Side-chain changes in a minibinder against UPF0336 protein SBI_06152

The target was UPF0336 protein SBI_06152, from Actinomycetes.

Target sequence: MALDQSFVGRSYPPTAPYEVGREKIREFAEAINDANPVYFDPEAAKAFDHPDVIAPPTFVFALTFKAAGQQVIEDPQLGLDYSRVVHGDQRFVYSRPLHAGDRVTVTSTIDSIKSLAGNDILSVRGEVHDEAGEHVVTSYTTLVSRAVEAQDTPAAQDAPAAAQDAQAAKDGR

Starting binder sequence: QPPPDEPVGRITFRFKGYGGVDVRLDFTIYPDKTVRVDVRDLNTGEELSFTIRAEDELDVLGAANQLFEPTPEGWVPKRLR

Predicted structure:
């Protein structure tokens, strides 16, 4: 199904504040096998002038994809069939790292919808702001909604990794 | 069934803005779960390519993270050769 172009530019309400916790950062860093002390030891992070342990660079994907899932992907008026979606591009534009103790909101916006060869290419922008209103990071997530159901596409393998990355982070590997 | 050497997926990561970072990572995923990683520092034009084994996207996220190291200004790419 072709997505409706009139959704381009639609912004959703900011999420309820999320407090970034040390334990969530630790669980993510362990799951990705990154033992860098700045993710585990507040004193190591403070030696680099961070207020507390920092989240790894890709941690924010789980945060912004959860927000986009709850608002954009599940928007019944958009009508996206998530079972036909694969992850295309992921971009992060940081002003500063997230750290434990941050209280942040995510504002999701449909940045673009493009059609190519019968596929819809949906780009969602997730803007993360702290409680002072300062920008922390923007996450751009591109999802490709396939025009034809094909049961033998990469979706039957681990290749549809974009659809699972927020879920994998949630599983707490 | 895709040919053994034909990719079954691709994920592009781009990290920009923080601490002057502008790095593109292209992950090309093959049927046997090998992943070619192409790294380009968009500020310097330096490039690096290598192969990993990734069972899922969490392994890809970890590989992306481990190309950076923290500084007081944020993350910087590890030196590319």
């Amino acid at each position: 199904m072709a997505l409706d172009q009139s959704f381009v530019g639609r912004s959703y309400p900011p999420t309820a504040p999320y407090e970034v916790g040390r334990e969530k950062i630790r669980e993510f860093a362990e799951a990705i096998n990154d033992a860098n002390p700045v993710y585990f030891d507040p004193e190591a992070a403070k030696a680099f002038d961070h207020p507390d342990v920092i989240a790894p660079p890709t941690f924010v994907f789980a945060l912004t994809f959860k927000a986009a899932g709850q608002q954009v992907i599940e928007d019944p008026q958009l009508g996206l069939d998530y079972s036909r979606v694969v992850h295309g591009d992921q971009r992060f534009v940081y002003s500063r790292p997230l750290h434990a103790g941050d209280r942040v909101t995510v504002t999701s916006t449909i940045d673009s919808i493009k059609s190519l060869a019968g596929n819809d290419i949906l780009s969602v922008r997730g803007e993360v702001h702290d409680e002072a209103g300062e920008h922390v990071v923007t996450s751009y997530t591109t999802l490709v909604s396939r025009a034809v159901e094909a049961q033998d596409t990469p979706a039957a393998q681990d290749a549809p990794a974009a659809a699972q990355d927020a879920q994998a982070a949630k599983d707490g590997r | 069934q895709p040919p053994p050497d034909e990719p079954v997926g691709r994920i592009t990561f781009r990290f920009k803005g923080y601490g002057g970072v502008d790095v593109r990572l292209d992950f090309t995923i093959y049927p046997d779960k090998t992943v070619r990683v192409d790294v380009r520092d968009l500020n310097t034009g330096e490039e690096l390519s290598f192969t990993i084994r990734a069972e899922d996207e969490l392994d890809v996220l970890g590989a992306a993270n481990q190309l950076f190291e923290p500084t007081p200004e944020g993350w910087v790419p590890k030196r590319l050769r």

Every structure and effect described here came from computational prediction rather than measurement.

The first design changed the starting binder, the initial template, by putting phenylalanine in place of Tyr18, serine in place of Asp56, alanine in place of Leu58 and asparagine in place of Gln66. It was predicted to engage the target less strongly. In the template, Tyr18 lay against target Tyr94, Arg96 and Pro97, Leu58 against target Ala31 and Ile32, and Gln66 against target Asn33 and Asp34. The variant could not be placed reliably, so no single change could be blamed.

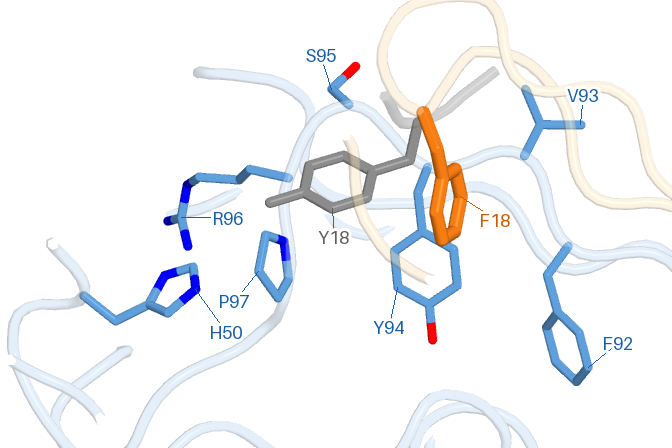
Phenylalanine (orange) in place of binder Tyr18 (gray), laid onto the template's pose near target Tyr94, Arg96 and Pro97 (blue). Here and below, any dashes link polar atoms that lie close in one sampled model; some don't hold up in repeat predictions, and the text doesn't count them.

Modelling suggested that aspartate in place of Gln66 did not affect recognition. This helix position lost its hydrogen bond to the backbone of target Asn33 and brought a negative charge near target Asp34, apparently at little cost. The template kept glutamine.

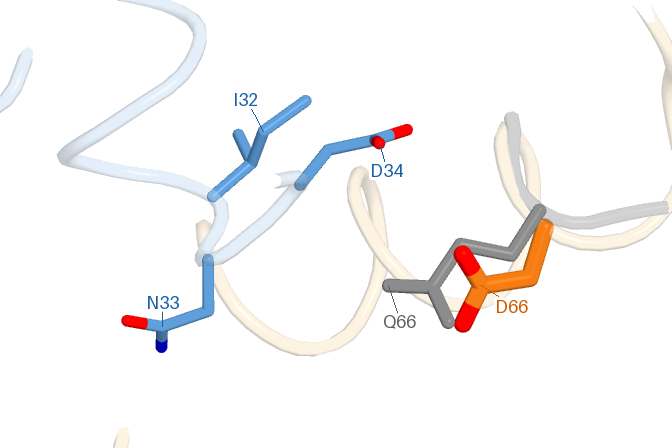
Aspartate in place of binder Gln66, with target Ile32, Asn33 and Asp34.

With glycine in place of Tyr18, predicted binding strength persisted. The binder loop gave up a backbone hydrogen bond to target Tyr94 and its contacts with that residue, Arg96 and Pro97, suggesting that the aromatic ring contributed little overall. The change was not kept.

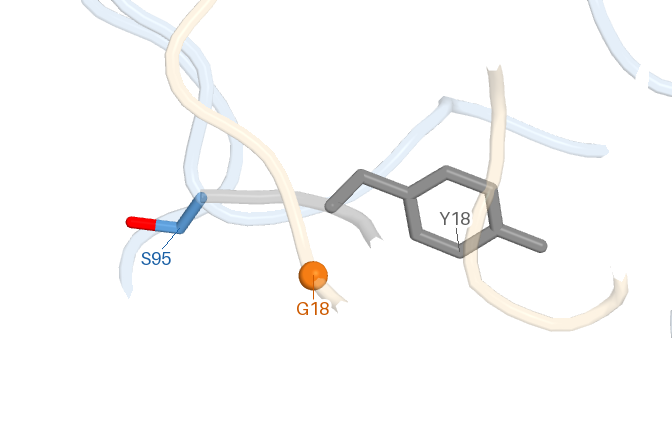
Glycine in place of binder Tyr18 near target Ser95, with the old binder laid onto the new pose.

The design with isoleucine in place of Asn65 was expected to bind more weakly than the template and was dropped. From the binder's helix, asparagine had touched target Ile32 and hydrogen-bonded to both the backbone and side chain of target Thr58. A hydrocarbon side chain cannot make those bonds, a likely reason for the loss, although the variant's placement was uncertain.

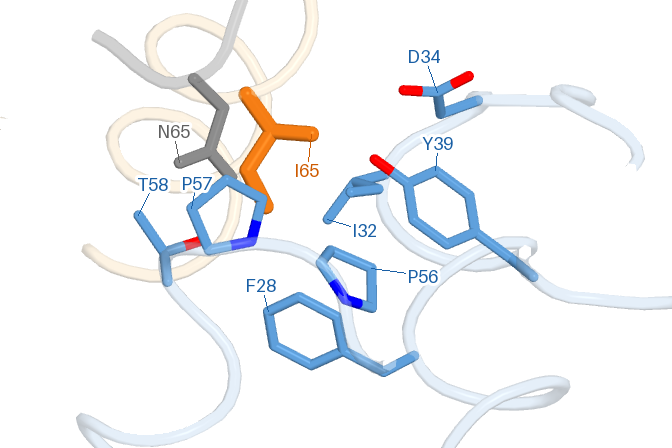
Isoleucine in place of binder Asn65, with target Ile32, Pro57 and Thr58.

Proline in place of Tyr18 greatly enhanced modelled recognition. It rested against target Tyr94 and Ser95, without the earlier backbone hydrogen bond. Since flexible glycine had also removed the tyrosine to no benefit, the gain probably came from proline itself, whose ring restricts the backbone and may have held the loop in a suitable shape. This design became the template.

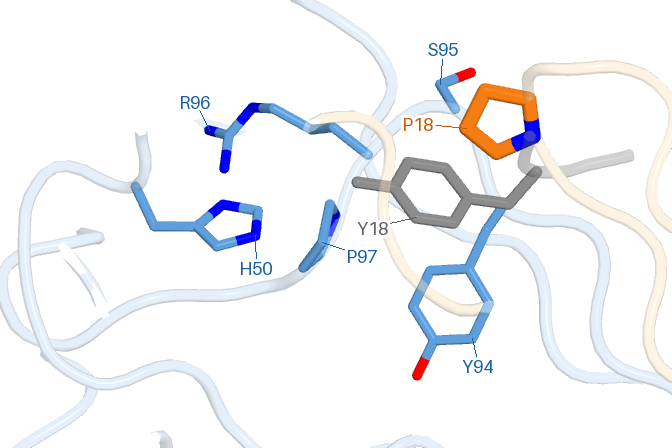
Proline in place of binder Tyr18, with target Tyr94, Ser95, Arg96 and Pro97.

With valine in place of Phe13, computed binding strength fell. Phenylalanine had reached from the binder's first strand to target Thr58, Gln90 and Phe92, whereas valine reached only Phe92. The smaller side chain seemed unable to fill the space, and phenylalanine stayed.

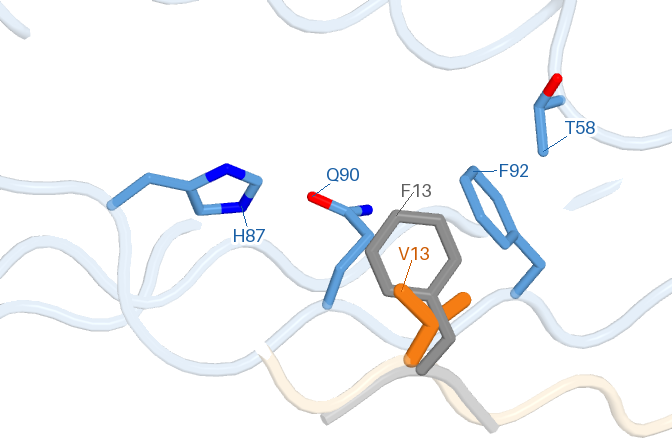
Valine in place of binder Phe13, with target Thr58, Gln90 and Phe92.

A design with serine in place of Asp56 was predicted to engage the target about as strongly as the template did. Neither residue made lasting contact from this binder loop, and the template was unchanged.

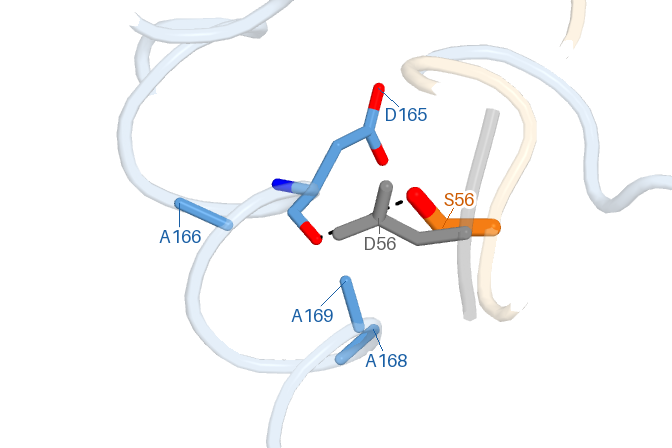
Serine in place of binder Asp56, with target Asp165, Ala166, Ala168 and Ala169.

Threonine in place of Val8, glutamate in place of Arg10, leucine in place of Glu57 and serine in place of Thr71 together hindered predicted recognition and were set aside. Leucine lost glutamate's hydrogen bond to target His87, and position 10 no longer grazed target His87 and Gly88. Position 8 stayed out of contact, while position 71 kept its backbone bond to target His50. The lost hydrogen bond was a plausible cause, but was not tested alone.

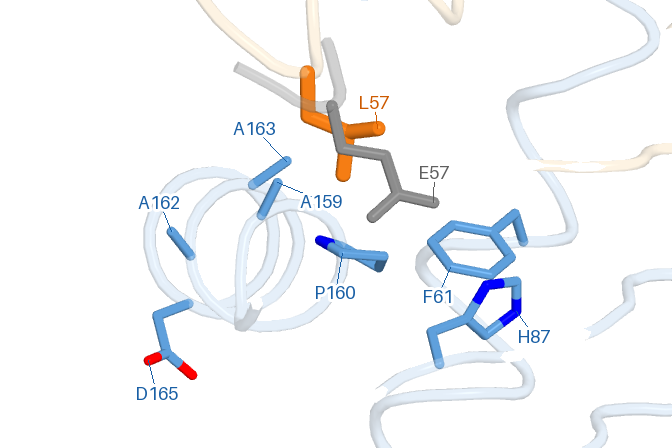
Leucine in place of binder Glu57, with target Phe61, His87, Ala163 and Asp165.

With leucine in place of Val60, expected binding strength grew, giving a new template. Neither residue touched the target steadily. Elsewhere, binder Leu58 gained contact with target Ile32, while binder Phe13 lost contact with target Phe92. The larger side chain may have adjusted how the helix sat within the binder, but the contacts gave no clear explanation.

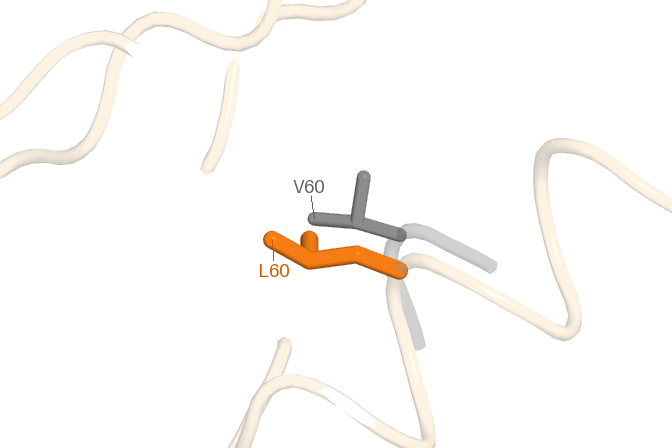
Leucine in place of binder Val60, with no target residue close enough to draw.

Another design put asparagine in place of Thr12, tryptophan in place of Lys16, isoleucine in place of Pro70 and valine in place of Pro72. It was computed to bind far less strongly and was discarded. The first strand remained paired with the target, and position 70 even added contacts with target His50 and Ile54. However, the binder's helix lost contacts with target Ala31, Ile32 and Asp34. Removing the prolines may have loosened the binder, though no change was isolated.

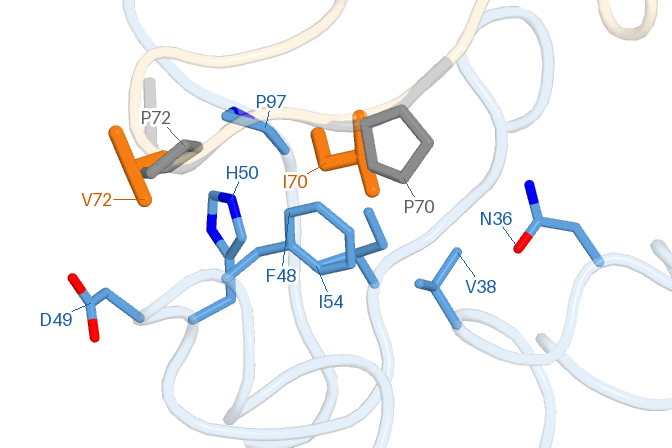
Isoleucine in place of binder Pro70 and valine in place of Pro72, with target Val38, Phe48, His50 and Ile54.

The model suggested that isoleucine in place of Leu58 left recognition much as it was. These equally sized hydrophobic residues both lay against target Ala31 and Ile32, and leucine was retained.

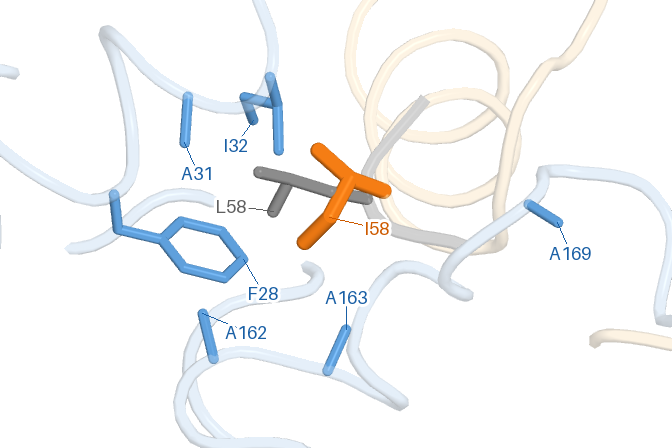
Isoleucine in place of binder Leu58, with target Phe28, Ala31 and Ile32.

With isoleucine in place of Thr12, histidine in place of Phe13, asparagine in place of Glu57 and lysine in place of Leu61, predicted binding strength shrank sharply. The binder shifted on the target, and position 57 lost its hydrogen bond to target His87. Histidine and lysine still met target Gln90 and Thr58, respectively, but brought polar groups where hydrophobic ones had been. Any of the changes could have contributed, and none was kept.

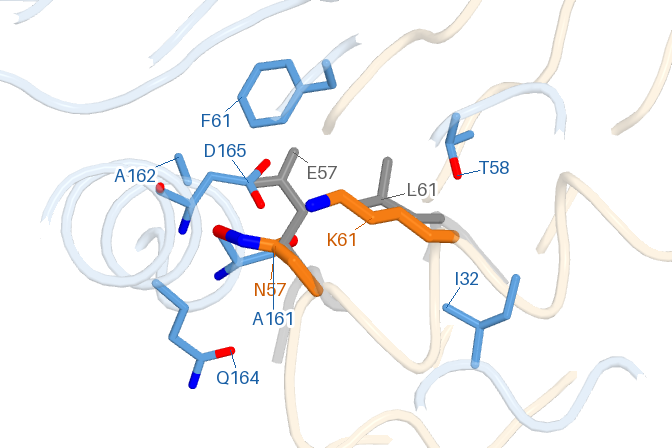
Asparagine in place of binder Glu57 and lysine in place of Leu61, with target Thr58, Phe61 and Gln164.

The design with arginine in place of Leu58 was expected to hold the target about as firmly as the template, which kept leucine. Arginine only brushed target Ala31, Ile32 and Asp165. Either close packing here mattered little, or new contacts compensated, such as a backbone hydrogen bond from binder Thr12 to target Asp89.

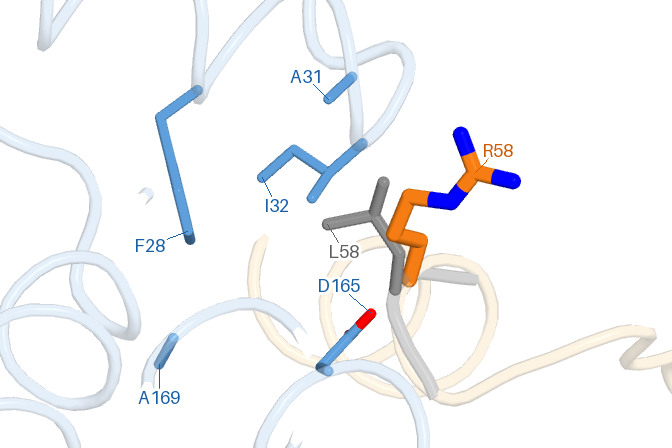
Arginine in place of binder Leu58, with target Ala31, Ile32 and Asp165.

Isoleucine in place of Lys16 enhanced predicted recognition and entered the template. It preserved the backbone hydrogen bonds to target Phe92 and Tyr94 and the contact with Val93, and also leaned on target Arg91. Removing a positive charge near that arginine probably helped, as may isoleucine's preference for strands.

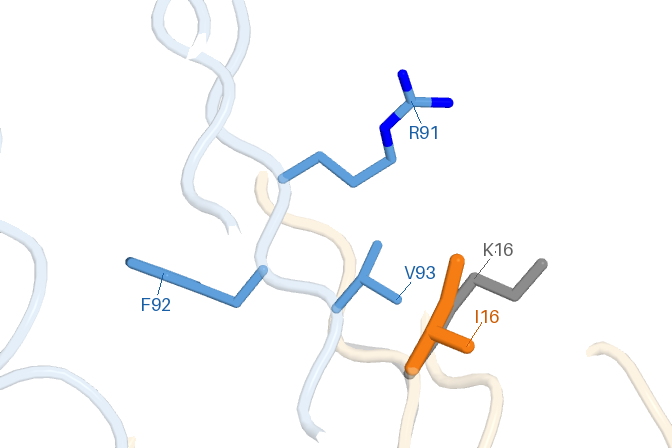
Isoleucine in place of binder Lys16, with target Arg91, Phe92 and Val93.

When serine in place of Asp56 was tried on this template, computed binding strength again held steady. The position still had no stable contact with the target, and aspartate remained.

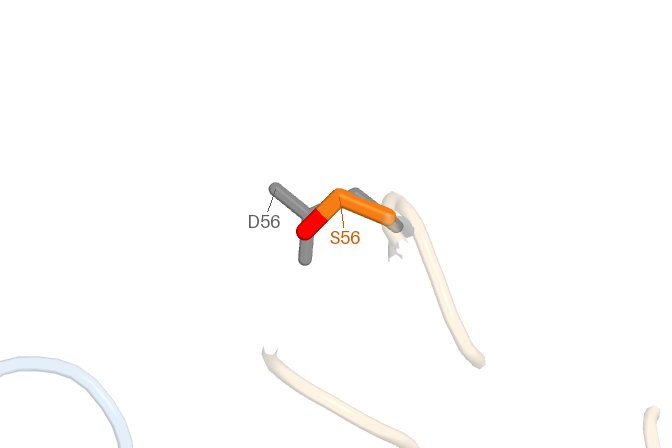
Serine in place of binder Asp56, with no target residue near enough to show.

A design with tyrosine in place of Phe13, glutamate in place of Ile16, leucine in place of Gly17 and isoleucine in place of Leu25 was predicted to engage the target more strongly, and became the template. Glutamate formed a salt bridge with target Arg91, and leucine settled against target Tyr94, which glycine had scarcely reached. Tyrosine kept the contact with target Gln90, while position 25 stayed off the interface. The charge pairing and added packing were both plausible contributors, but their effects could not be separated.

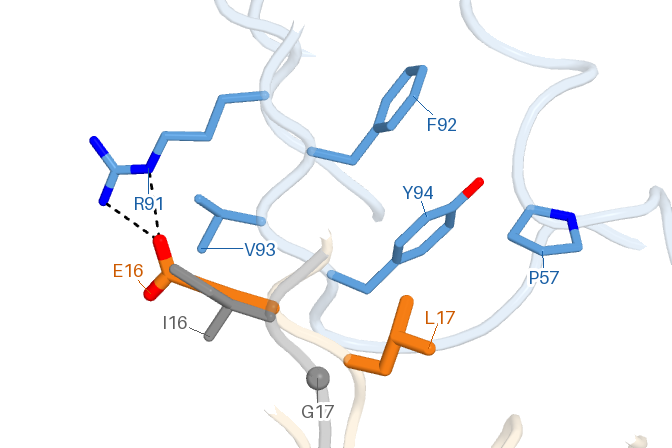
Glutamate in place of binder Ile16 and leucine in place of Gly17 near target Arg91, Val93 and Tyr94, with the old binder laid onto the new pose.

Modelling indicated that aspartate in place of Glu16 made little difference to recognition. The shorter acid kept the salt bridge to target Arg91 and the backbone pairing, so exact length seemed unimportant. Glutamate stayed.

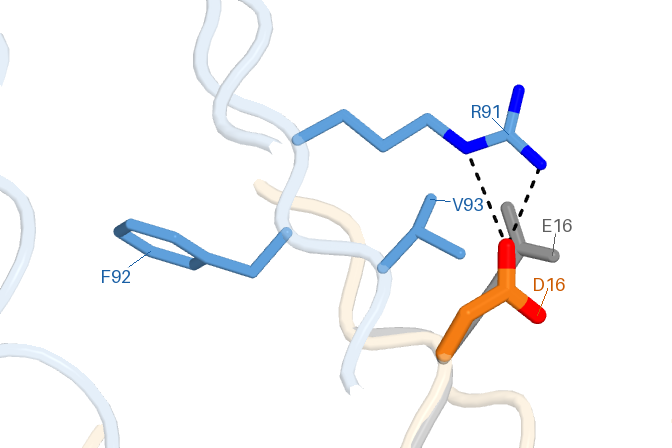
Aspartate in place of binder Glu16, with target Arg91, Phe92 and Val93.

The best design overall carried Tyr13, Glu16, Leu17, Pro18, Ile25 and Leu60. Its interface was modelled with confidence, and it was predicted to bind far more strongly than the starting binder.

Final binder sequence: QPPPDEPVGRITYRFELPGGVDVRIDFTIYPDKTVRVDVRDLNTGEELSFTIRAEDELDLLGAANQLFEPTPEGWVPKRLR

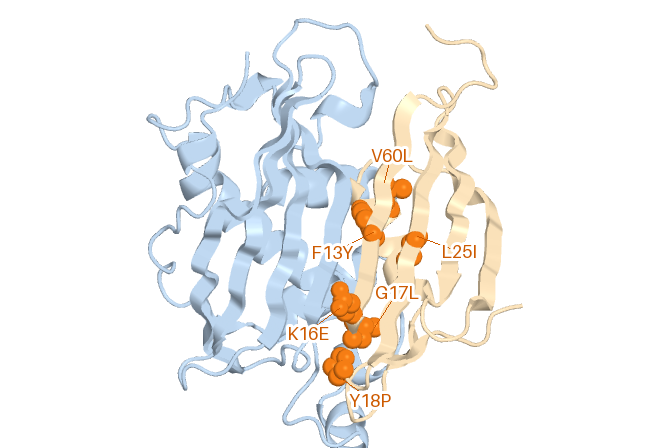
The final complex, with the target in pale blue, the binder in pale orange and side chains that differ from the start as orange spheres.

The predictions favored a binder whose positions 12, 14 and 16 paired backbone to backbone with the target strand from Gln90 to Tyr94. Along that edge they favored phenylalanine or tyrosine at 13, isoleucine or an acid at 16 beside target Arg91, possibly leucine at 17, and above all proline at 18. Binder Phe15 and Trp75 supplied aromatic contacts around target Pro57, but were never varied.

In the binder's helix, the predictions favored Asn65 for hydrogen bonding to target Thr58, leucine at the noncontacting position 60 and, less certainly, Glu57 facing target His87. Binder positions 56, 58 and 66 tolerated the single changes tried. The predictions argued against a small side chain at 13, lysine at 16 and a hydrophobic replacement at 65. Lysine at 61 and loss of the prolines at 70 and 72 also looked risky, though only from designs with several changes.